Side-chain replacements in a minibinder against a UPF0102 protein

The target is UPF0102 protein ANI02nite_15510 from Acetobacteraceae: MQKPTKTQLKQSVARRGERSYRIGLSAEAQAETLLTSEGWEILLRRARTARGEIDLVISREGKLAFVEVKARASLAVAAMSVTSRQQARIMGAAEALLASHPHWRYEEISFDVIVIDGHGRAAHIHDAFRLQ

The starting design is a 94-residue minibinder: PSREVLEEMEATLDYFKPKIFATEEEEKANGYMINLQNVGILLLLYEFKGALLGEDDTGAIHIDAFNKLSRKEKKEVLKKLYDEVKALVKEKMQ

Predicted structure:
């Protein structure tokens, strides 16, 4: 049975009769604004590796986080759009970045997701997924 | 919301019910639920509640408090919210 959630969520939003929304900034710029407001330092943007691309690499108080940014019509749809395949690619790309940046100092690593909707709302999902 | 939308909400709730109401043993047998899945379900349930009550509540303001909860407490929050939303759907379909 197919997962009906994406289509039904989009239909629910559309059926409220309001389809106009404006994003004054790109999704990544909105994510950076949120992260800066939370005190994070941005180390890399759109970091490309042989194993994939990382949207943002951020650091704060001994924490190093690899961030995927998802913008969809709703926050729920955005959160559900991060597939297991994407999670595996992100973790592989992070591994490559760690190998090429041995000077990064950290006590812990996390894989985070920032979700953004069509109304400028954004949320930071800390420690969204893990290896194992 | 139209009857068609309510039926789609009901189908979506049915799809997520096993994940929400999984026992601790079922969760262990199927691996660990990741935080992203739990937050996604939370956001979905608040979105449905907002639509049913005519409120623009996306659930985003609840994420920080939810993340501080234990695994067991998170499941209890999701179960309560599921039951609430399910009851609202049934009410609106009458």
């Amino acid at each position: 049975m197919q997962k009906p959630t994406k289509t039904q969520l989009k239909q629910s939003v559309a059926r409220r009769g309001e389809r106009s929304y404006r994003i004054g900034l790109s999704a990544e710029a909105q994510a950076e604004t949120l992260l800066t407001s939370e005190g994070w330092e941005i180390l890399l943007r759109r970091a490309r590796t042989a194993r994939g691309e990382i949207d943002l690499v951020i650091s704060r108080e001994g924490k190093l986080a690899f961030v995927e940014v998802k913008a969809r019509a709703s926050l729920a749809v955005a959160a559900m759009s991060v597939t297991s395949r994407q999670q595996a690619r992100i973790m592989g790309a992070a591994e490559a970045l760690l190998a090429s940046h041995p000077h990064w100092r950290y006590e812990e690593i996390s894989f985070d997701v920032i979700v953004i909707d069509g109304h400028g709302r954004a949320a930071h999902i800390h420690d969204a997924f893990r290896l194992q | 919301p139209s009857r068609e939308v309510l039926e789609e909400m009901e189908a979506t709730l049915d799809y997520f019910k096993p994940k929400i109401f999984a026992t601790e043993e079922e969760e262990k047998a199927n691996g660990y639920m990741i935080n992203l899945q739990n937050v996604g379900i939370l956001l979905l349930l608040y979105e449905f509640k907002g639509a049913l009550l005519g409120e623009d509540d996306t659930g985003a303001i609840h994420i920080d408090a939810f993340n501080k909860l234990s695994r067991k407490e998170k499941k209890e929050v999701l179960k309560k919210l599921y039951d609430e939303v399910k009851a609202l759907v049934k009410e609106k379909m009458q």

The site on the target spans a helix bearing L75, A76, A79 and M80, strand residues including V113, R121 and I125, and the loop from H126 to F129. The binder meets it mainly through its third helix. All structures and binding effects here are predicted by computation rather than measured in a laboratory. Every replacement is in the binder, and each variant is built on the running best, initially the starting design. Replacements carry forward only where stated.

Variant 1. The replacements are E to N at position 8, which has no steady target contact, and L to W at position 36, where leucine nestles among target A79, V82, V113 and A128. Of the two designs, the better predicted binder is the running best, by far. Binder W36 trades target V113 for F129 and the binder shifts, suggesting that the indole is too bulky, though neither replacement is tested alone.

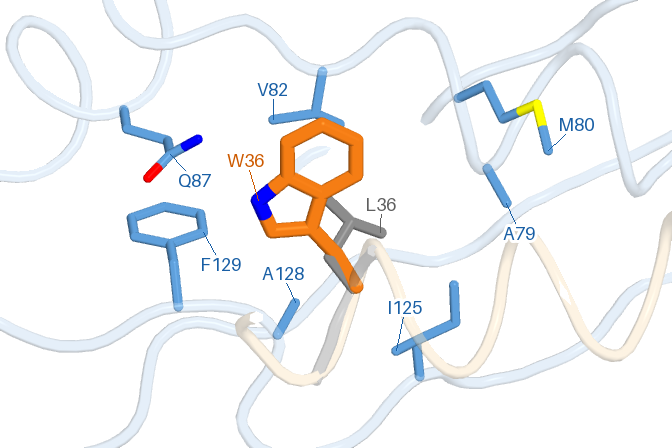
L to W at position 36 near target A79, V82 and F129, with the old side chain gray, the new one orange and target residues blue. Throughout, dashed lines are the polar contacts of just the one model drawn; the discussion ignores those that don't recur across predictions.

Variant 2. In the first helix, E to K at the non-contacting position 8 accompanies T to I at position 12, where threonine rests on target T5. Under these replacements, predicted affinity hardly moves. Neither new residue steadily touches the target, and binder D56 loses its salt bridge to target R121, so the lost contacts appear dispensable.

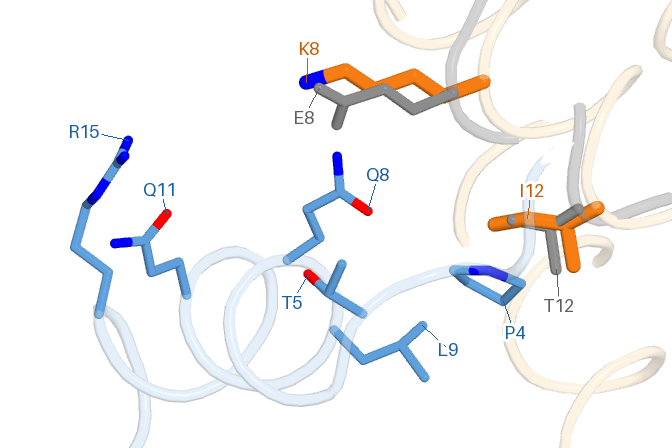
E to K at position 8 and T to I at position 12, near target T5, Q8 and R15.

Variant 3. G to V at position 40 adds a side chain where glycine grazes target A76, A79 and M80, while D to E at position 56 lengthens the loop residue paired with target R121. Modelled binding deteriorates. Binder V40 meets target A79 and M80, but the binder shifts, losing the salt bridge and the hydrogen bond from its E47 to target S74. Valine may wedge the facing helices apart.

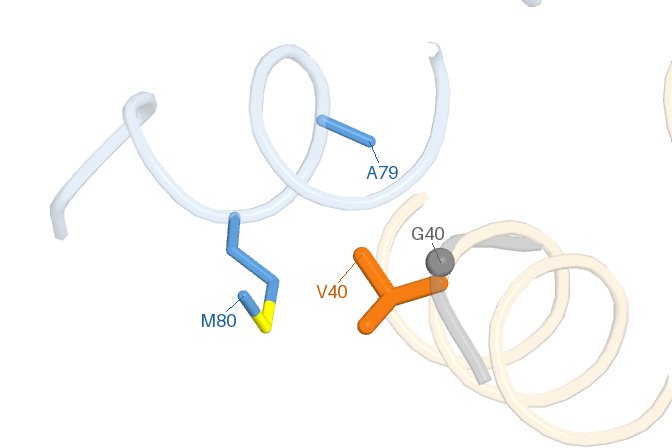
G to V at position 40, beside target A79 and M80.

Variant 4. I to Y at position 41 comes with A to I at position 60. The isoleucine being replaced only brushes target M80, and the alanine target L75 and A123. With both present, the binder's hold is expected to stay about the same. The larger side chains engage those same neighbours more fully, but the binder shifts and its E47 releases target S74, perhaps cancelling any gain.

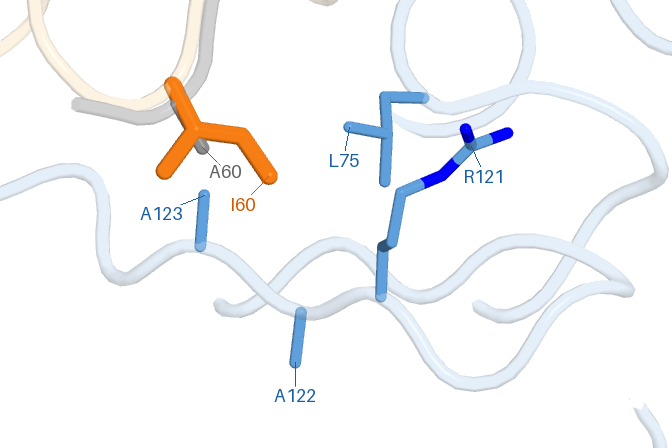
A to I at position 60, near target L75 and A123.

Variant 5. N to M at position 35 replaces an amide that hydrogen-bonds to the target H126 backbone and touches A128. I to W at position 63 enlarges a fourth-helix residue skimming target A123 and H124. Predicted affinity decreases relative to the running best. Binder W63 lies against target A123 and I125, but methionine cannot supply the amide's bond. The shifted binder gains other backbone bonds while losing target S74 and R121, so the cause is unclear.

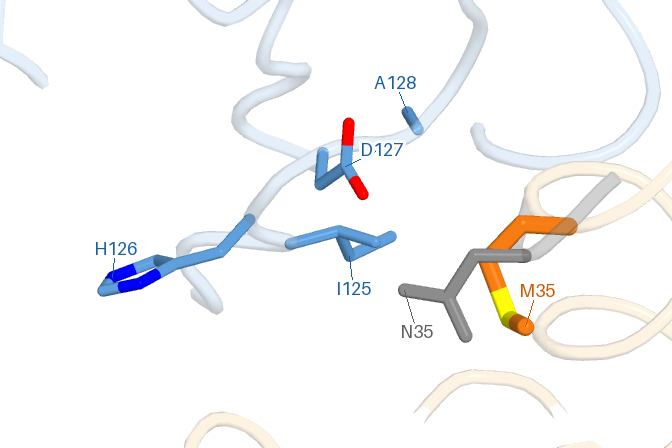
N to M at position 35, beside target H126, D127 and A128.

Variant 6. L to F at position 36, alone, puts a ring where leucine contacts target A79, V82, V113 and A128. Of the two, the running best is predicted to bind far better. The variant finds no reliable placement on the target. Since phenylalanine is also hydrophobic, size and shape probably matter here.

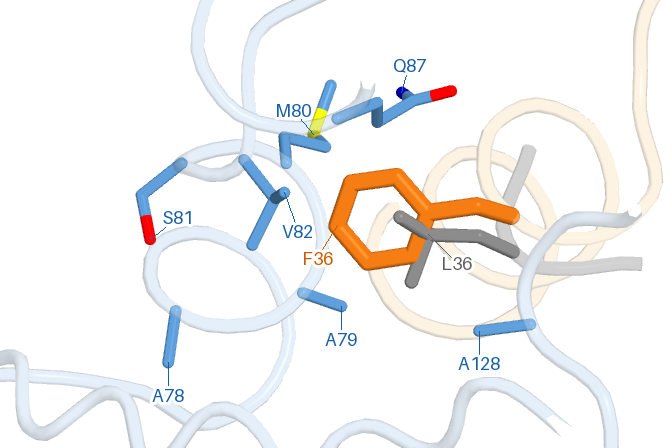
L to F at position 36, near target A79, V82 and A128.

Variant 7. L to E at position 36 offers the same nonpolar pocket a carboxylate. Under this replacement, computed affinity moves sharply downward. The bound arrangement is too uncertain to read contacts from, but burying an unpaired charge is a likely cost.

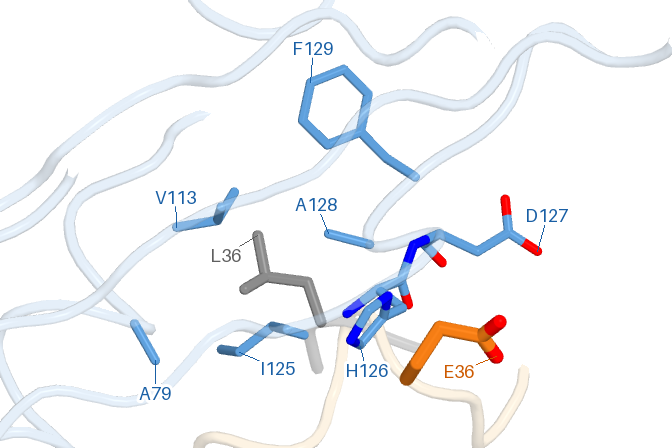
L to E at position 36, overlaid on the earlier design's pose near target A79, V113 and A128.

Variant 8. E to H at position 47 changes the third-helix residue that hydrogen-bonds to target S74. For this variant, predicted binding deteriorates greatly. Binder H47 makes no lasting contact, and the binder shifts and lets go of target R121. Histidine seemingly cannot match glutamate's reach and hydrogen-bond acceptors.

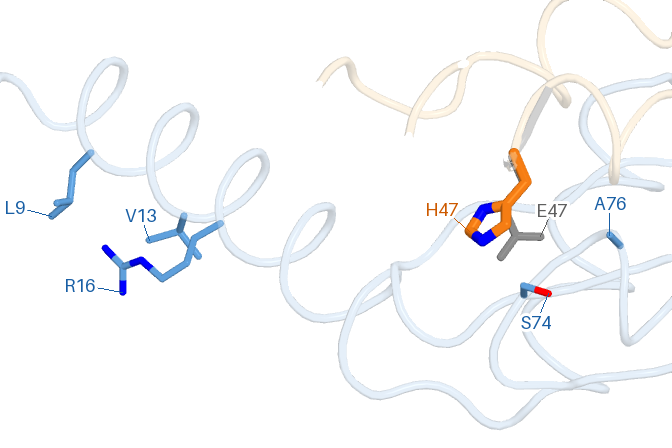
E to H at position 47, near target R16, S74 and A76.

Variant 9. L to Y at position 36 replaces the pocket leucine, and G to I at position 40 the glycine lying close to target A76, A79 and M80. With both present, the hold is expected to loosen severely. Binder Y36 bonds to the target A79 backbone but leaves V82 and V113, while binder I40 presses on target A79 and M80. The combined bulk probably displaces the binder, whose N35 loses its contacts.

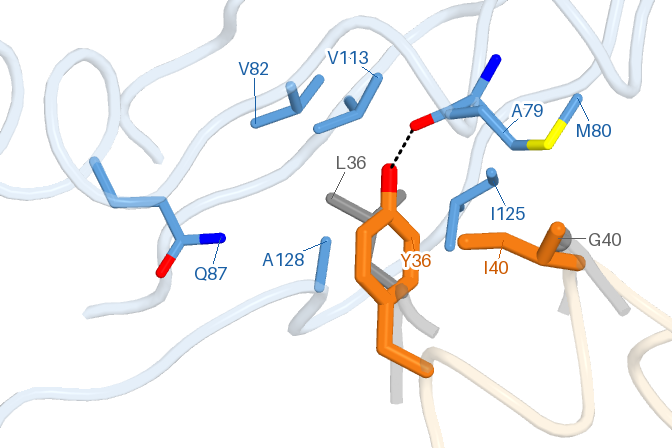
L to Y at position 36 and G to I at position 40, near target A79, M80 and I125.

Variant 10. T to E at position 58 alters a loop residue resting against target R121. Predicted affinity roughly matches the running best. Binder E58 finds no steady partner, and target R121 exchanges its salt bridge with binder D56 for a backbone hydrogen bond with binder D57. Nearby opposite charges need not pair.

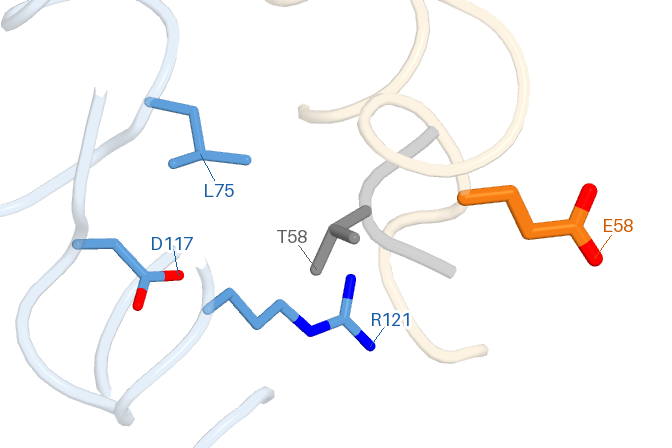
T to E at position 58, near target D117 and R121.

Variant 11. E to K at position 8, which lacks a steady contact, joins I to A at position 63, where isoleucine skims target A123 and H124. The better predicted binder is the variant, and both replacements carry forward. Binder K8 stays free and A63 just brushes target A123. The binder shifts, bringing its N67 against target H126 while giving up contacts with target R121. A smaller residue may let the fourth helix settle, but neither replacement is isolated.

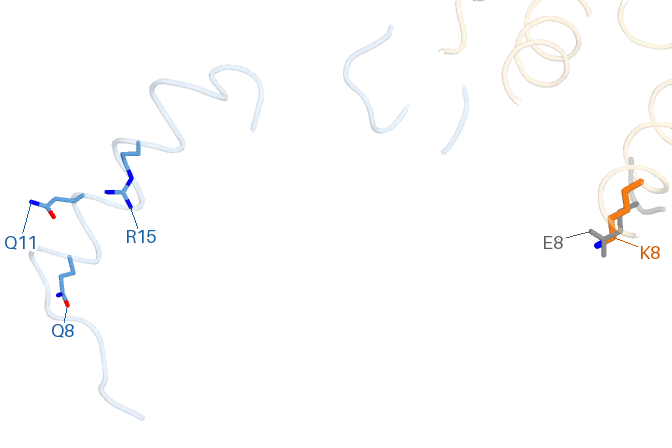
E to K at position 8, near target Q8, Q11 and R15.

Variant 12. L to F at position 36 is now made on the new running best, where leucine still contacts target A79, V82, V113 and A128. Modelled affinity moves steeply downward. The ring keeps target V82 and A128 but misses A79 and V113, and binder N35 loses its bond to target H126. Again, a ring appears to fit poorly.

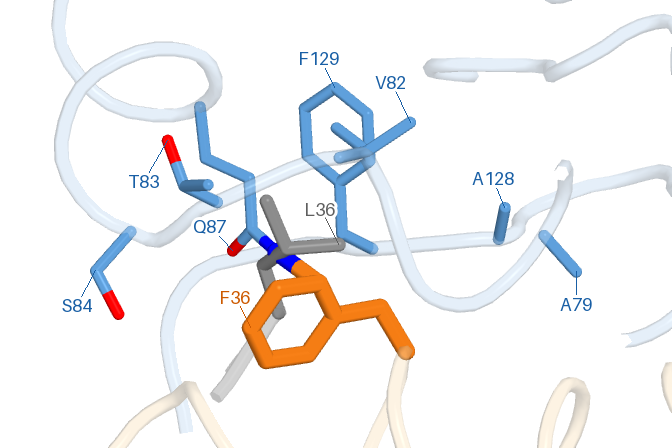
L to F at position 36, near target V82, Q87 and A128.

Variant 13. N to Q at position 67 lengthens a fourth-helix amide that bonds to the target H124 backbone and leans on H126. Predicted binding improves, and the replacement carries forward. Binder Q67 bonds to the backbones of both target H124 and H126, plausibly because its extra methylene supplies the reach. Binder I34, N35 and D56 also regain contacts with target F129, A128 and R121, respectively.

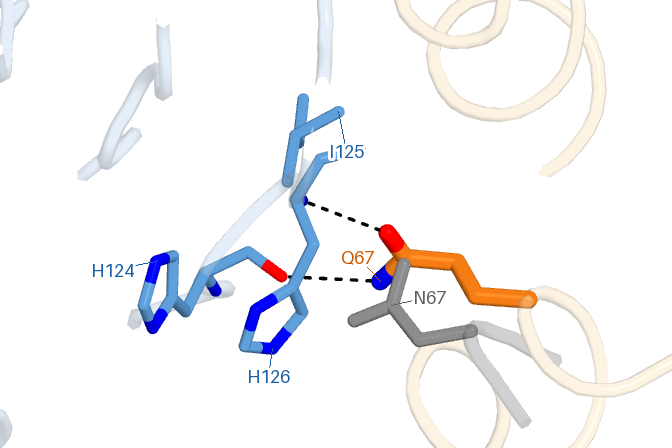
N to Q at position 67, beside target H124, I125 and H126.

Variant 14. N to Y at position 35 removes an amide now bonded to the target H126 and D127 backbones, while L to M at position 43 changes a residue seated on target L75 and A76. With both present, the hold is predicted to loosen greatly. Binder M43 keeps its partners and adds target V115, whereas binder Y35 only grazes the target loop. The lost backbone bonds are the likelier cause.

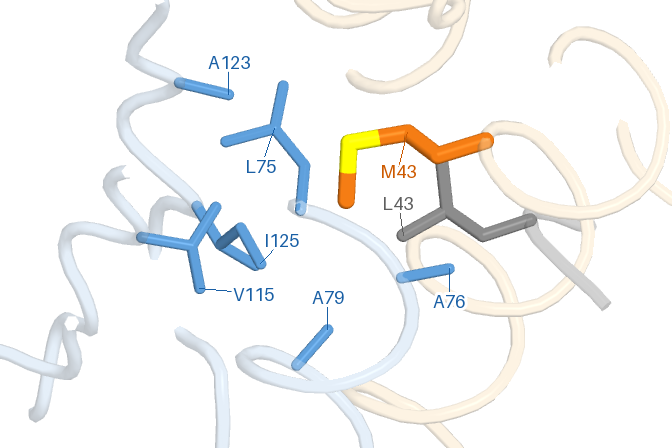
L to M at position 43, near target L75, A76 and V115.

Variant 15. L to F at position 44 enlarges a residue touching target A76 and M80. E to V at position 47 removes a carboxylate bonded to target S74 and the L75 and A76 backbones. Computed affinity decreases relative to the running best. Binder F44 adds target V77, but binder V47 scarcely reaches target A76. Extra packing apparently fails to repay the lost hydrogen bonds.

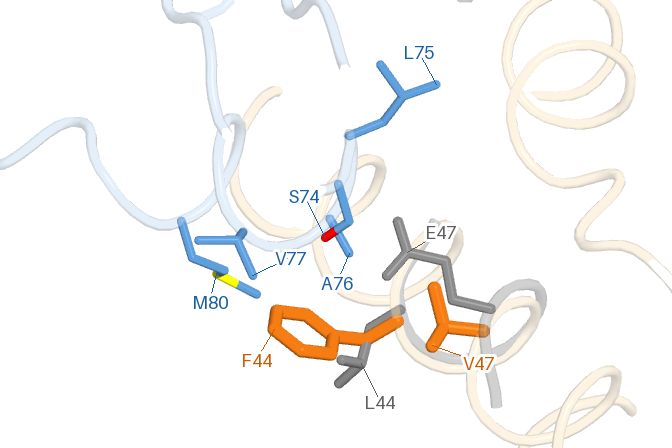
L to F at position 44 and E to V at position 47, near target S74, A76 and M80.

Variant 16. A to N at position 63 puts an amide where alanine brushes target A123. Neither design is clearly the better predicted binder. Binder N63 sits against target A123 and bonds to the H124 backbone, perhaps only recovering the cost of stripping water from the amide.

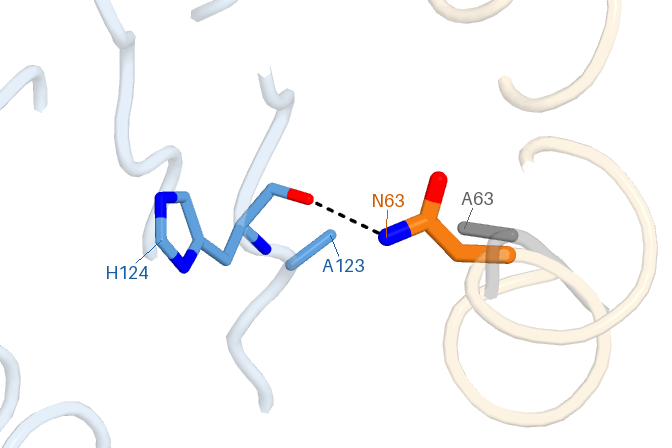
A to N at position 63, beside target A123 and H124.

Variant 17. L to F at position 43, on target L75 and A76, accompanies Q to R at position 67, where glutamine bonds to the target H124 and H126 backbones. Predicted affinity moves downward. Binder F43 adds target V115 and A123, while binder R67 merely rests on target H126. Losing the backbone bonds may outweigh the wider packing.

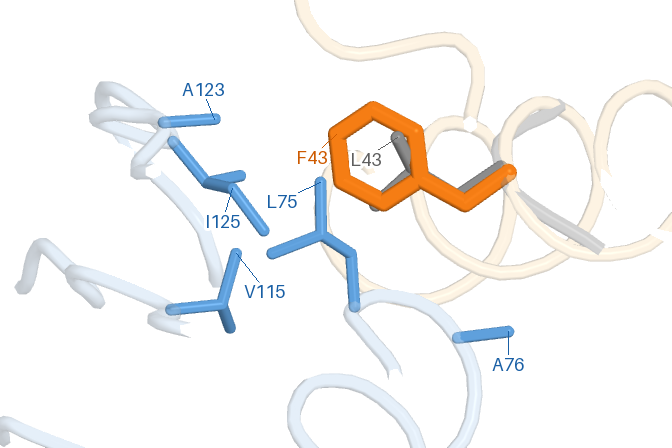
L to F at position 43, near target L75, V115 and A123.

The best design overall is variant 13, predicted to bind far better than the start. It carries E to K at position 8, I to A at position 63 and N to Q at position 67.

Its sequence is: PSREVLEKMEATLDYFKPKIFATEEEEKANGYMINLQNVGILLLLYEFKGALLGEDDTGAIHADAFQKLSRKEKKEVLKKLYDEVKALVKEKMQ

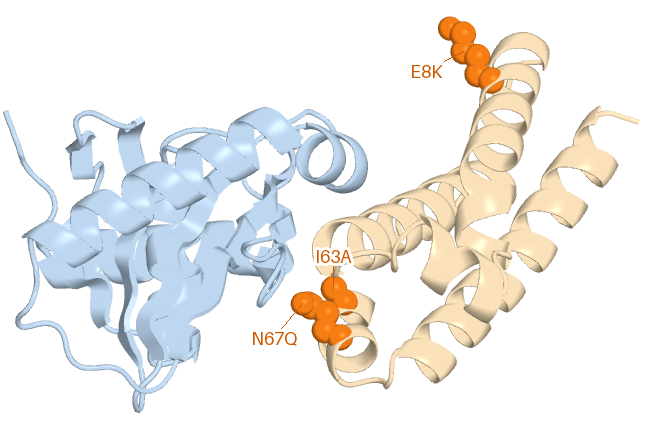
The final complex, with the target pale blue, the binder pale orange and side chains that differ from the start as orange spheres.

The predictions favor a closely fitted hydrophobic core bordered by hydrogen bonds to the target backbone. At its centre, binder position 36 prefers leucine among target A79, V82, V113 and A128. Binder V39, L43 and L44 extend the nonpolar surface, and position 40 seems best left as glycine.

Around this core, the predictions favor binder N35 against the target H126 and D127 backbones, binder E47 at target S74 and the start of the adjoining helix, and binder Q67 along target H124 and H126. Position 63 accepts alanine or asparagine, and contacts with target R121 appear negotiable. The models argue against rings or a negative charge at position 36, and against trading the hydrogen bonds at positions 35, 47 and 67 for more hydrophobic contact.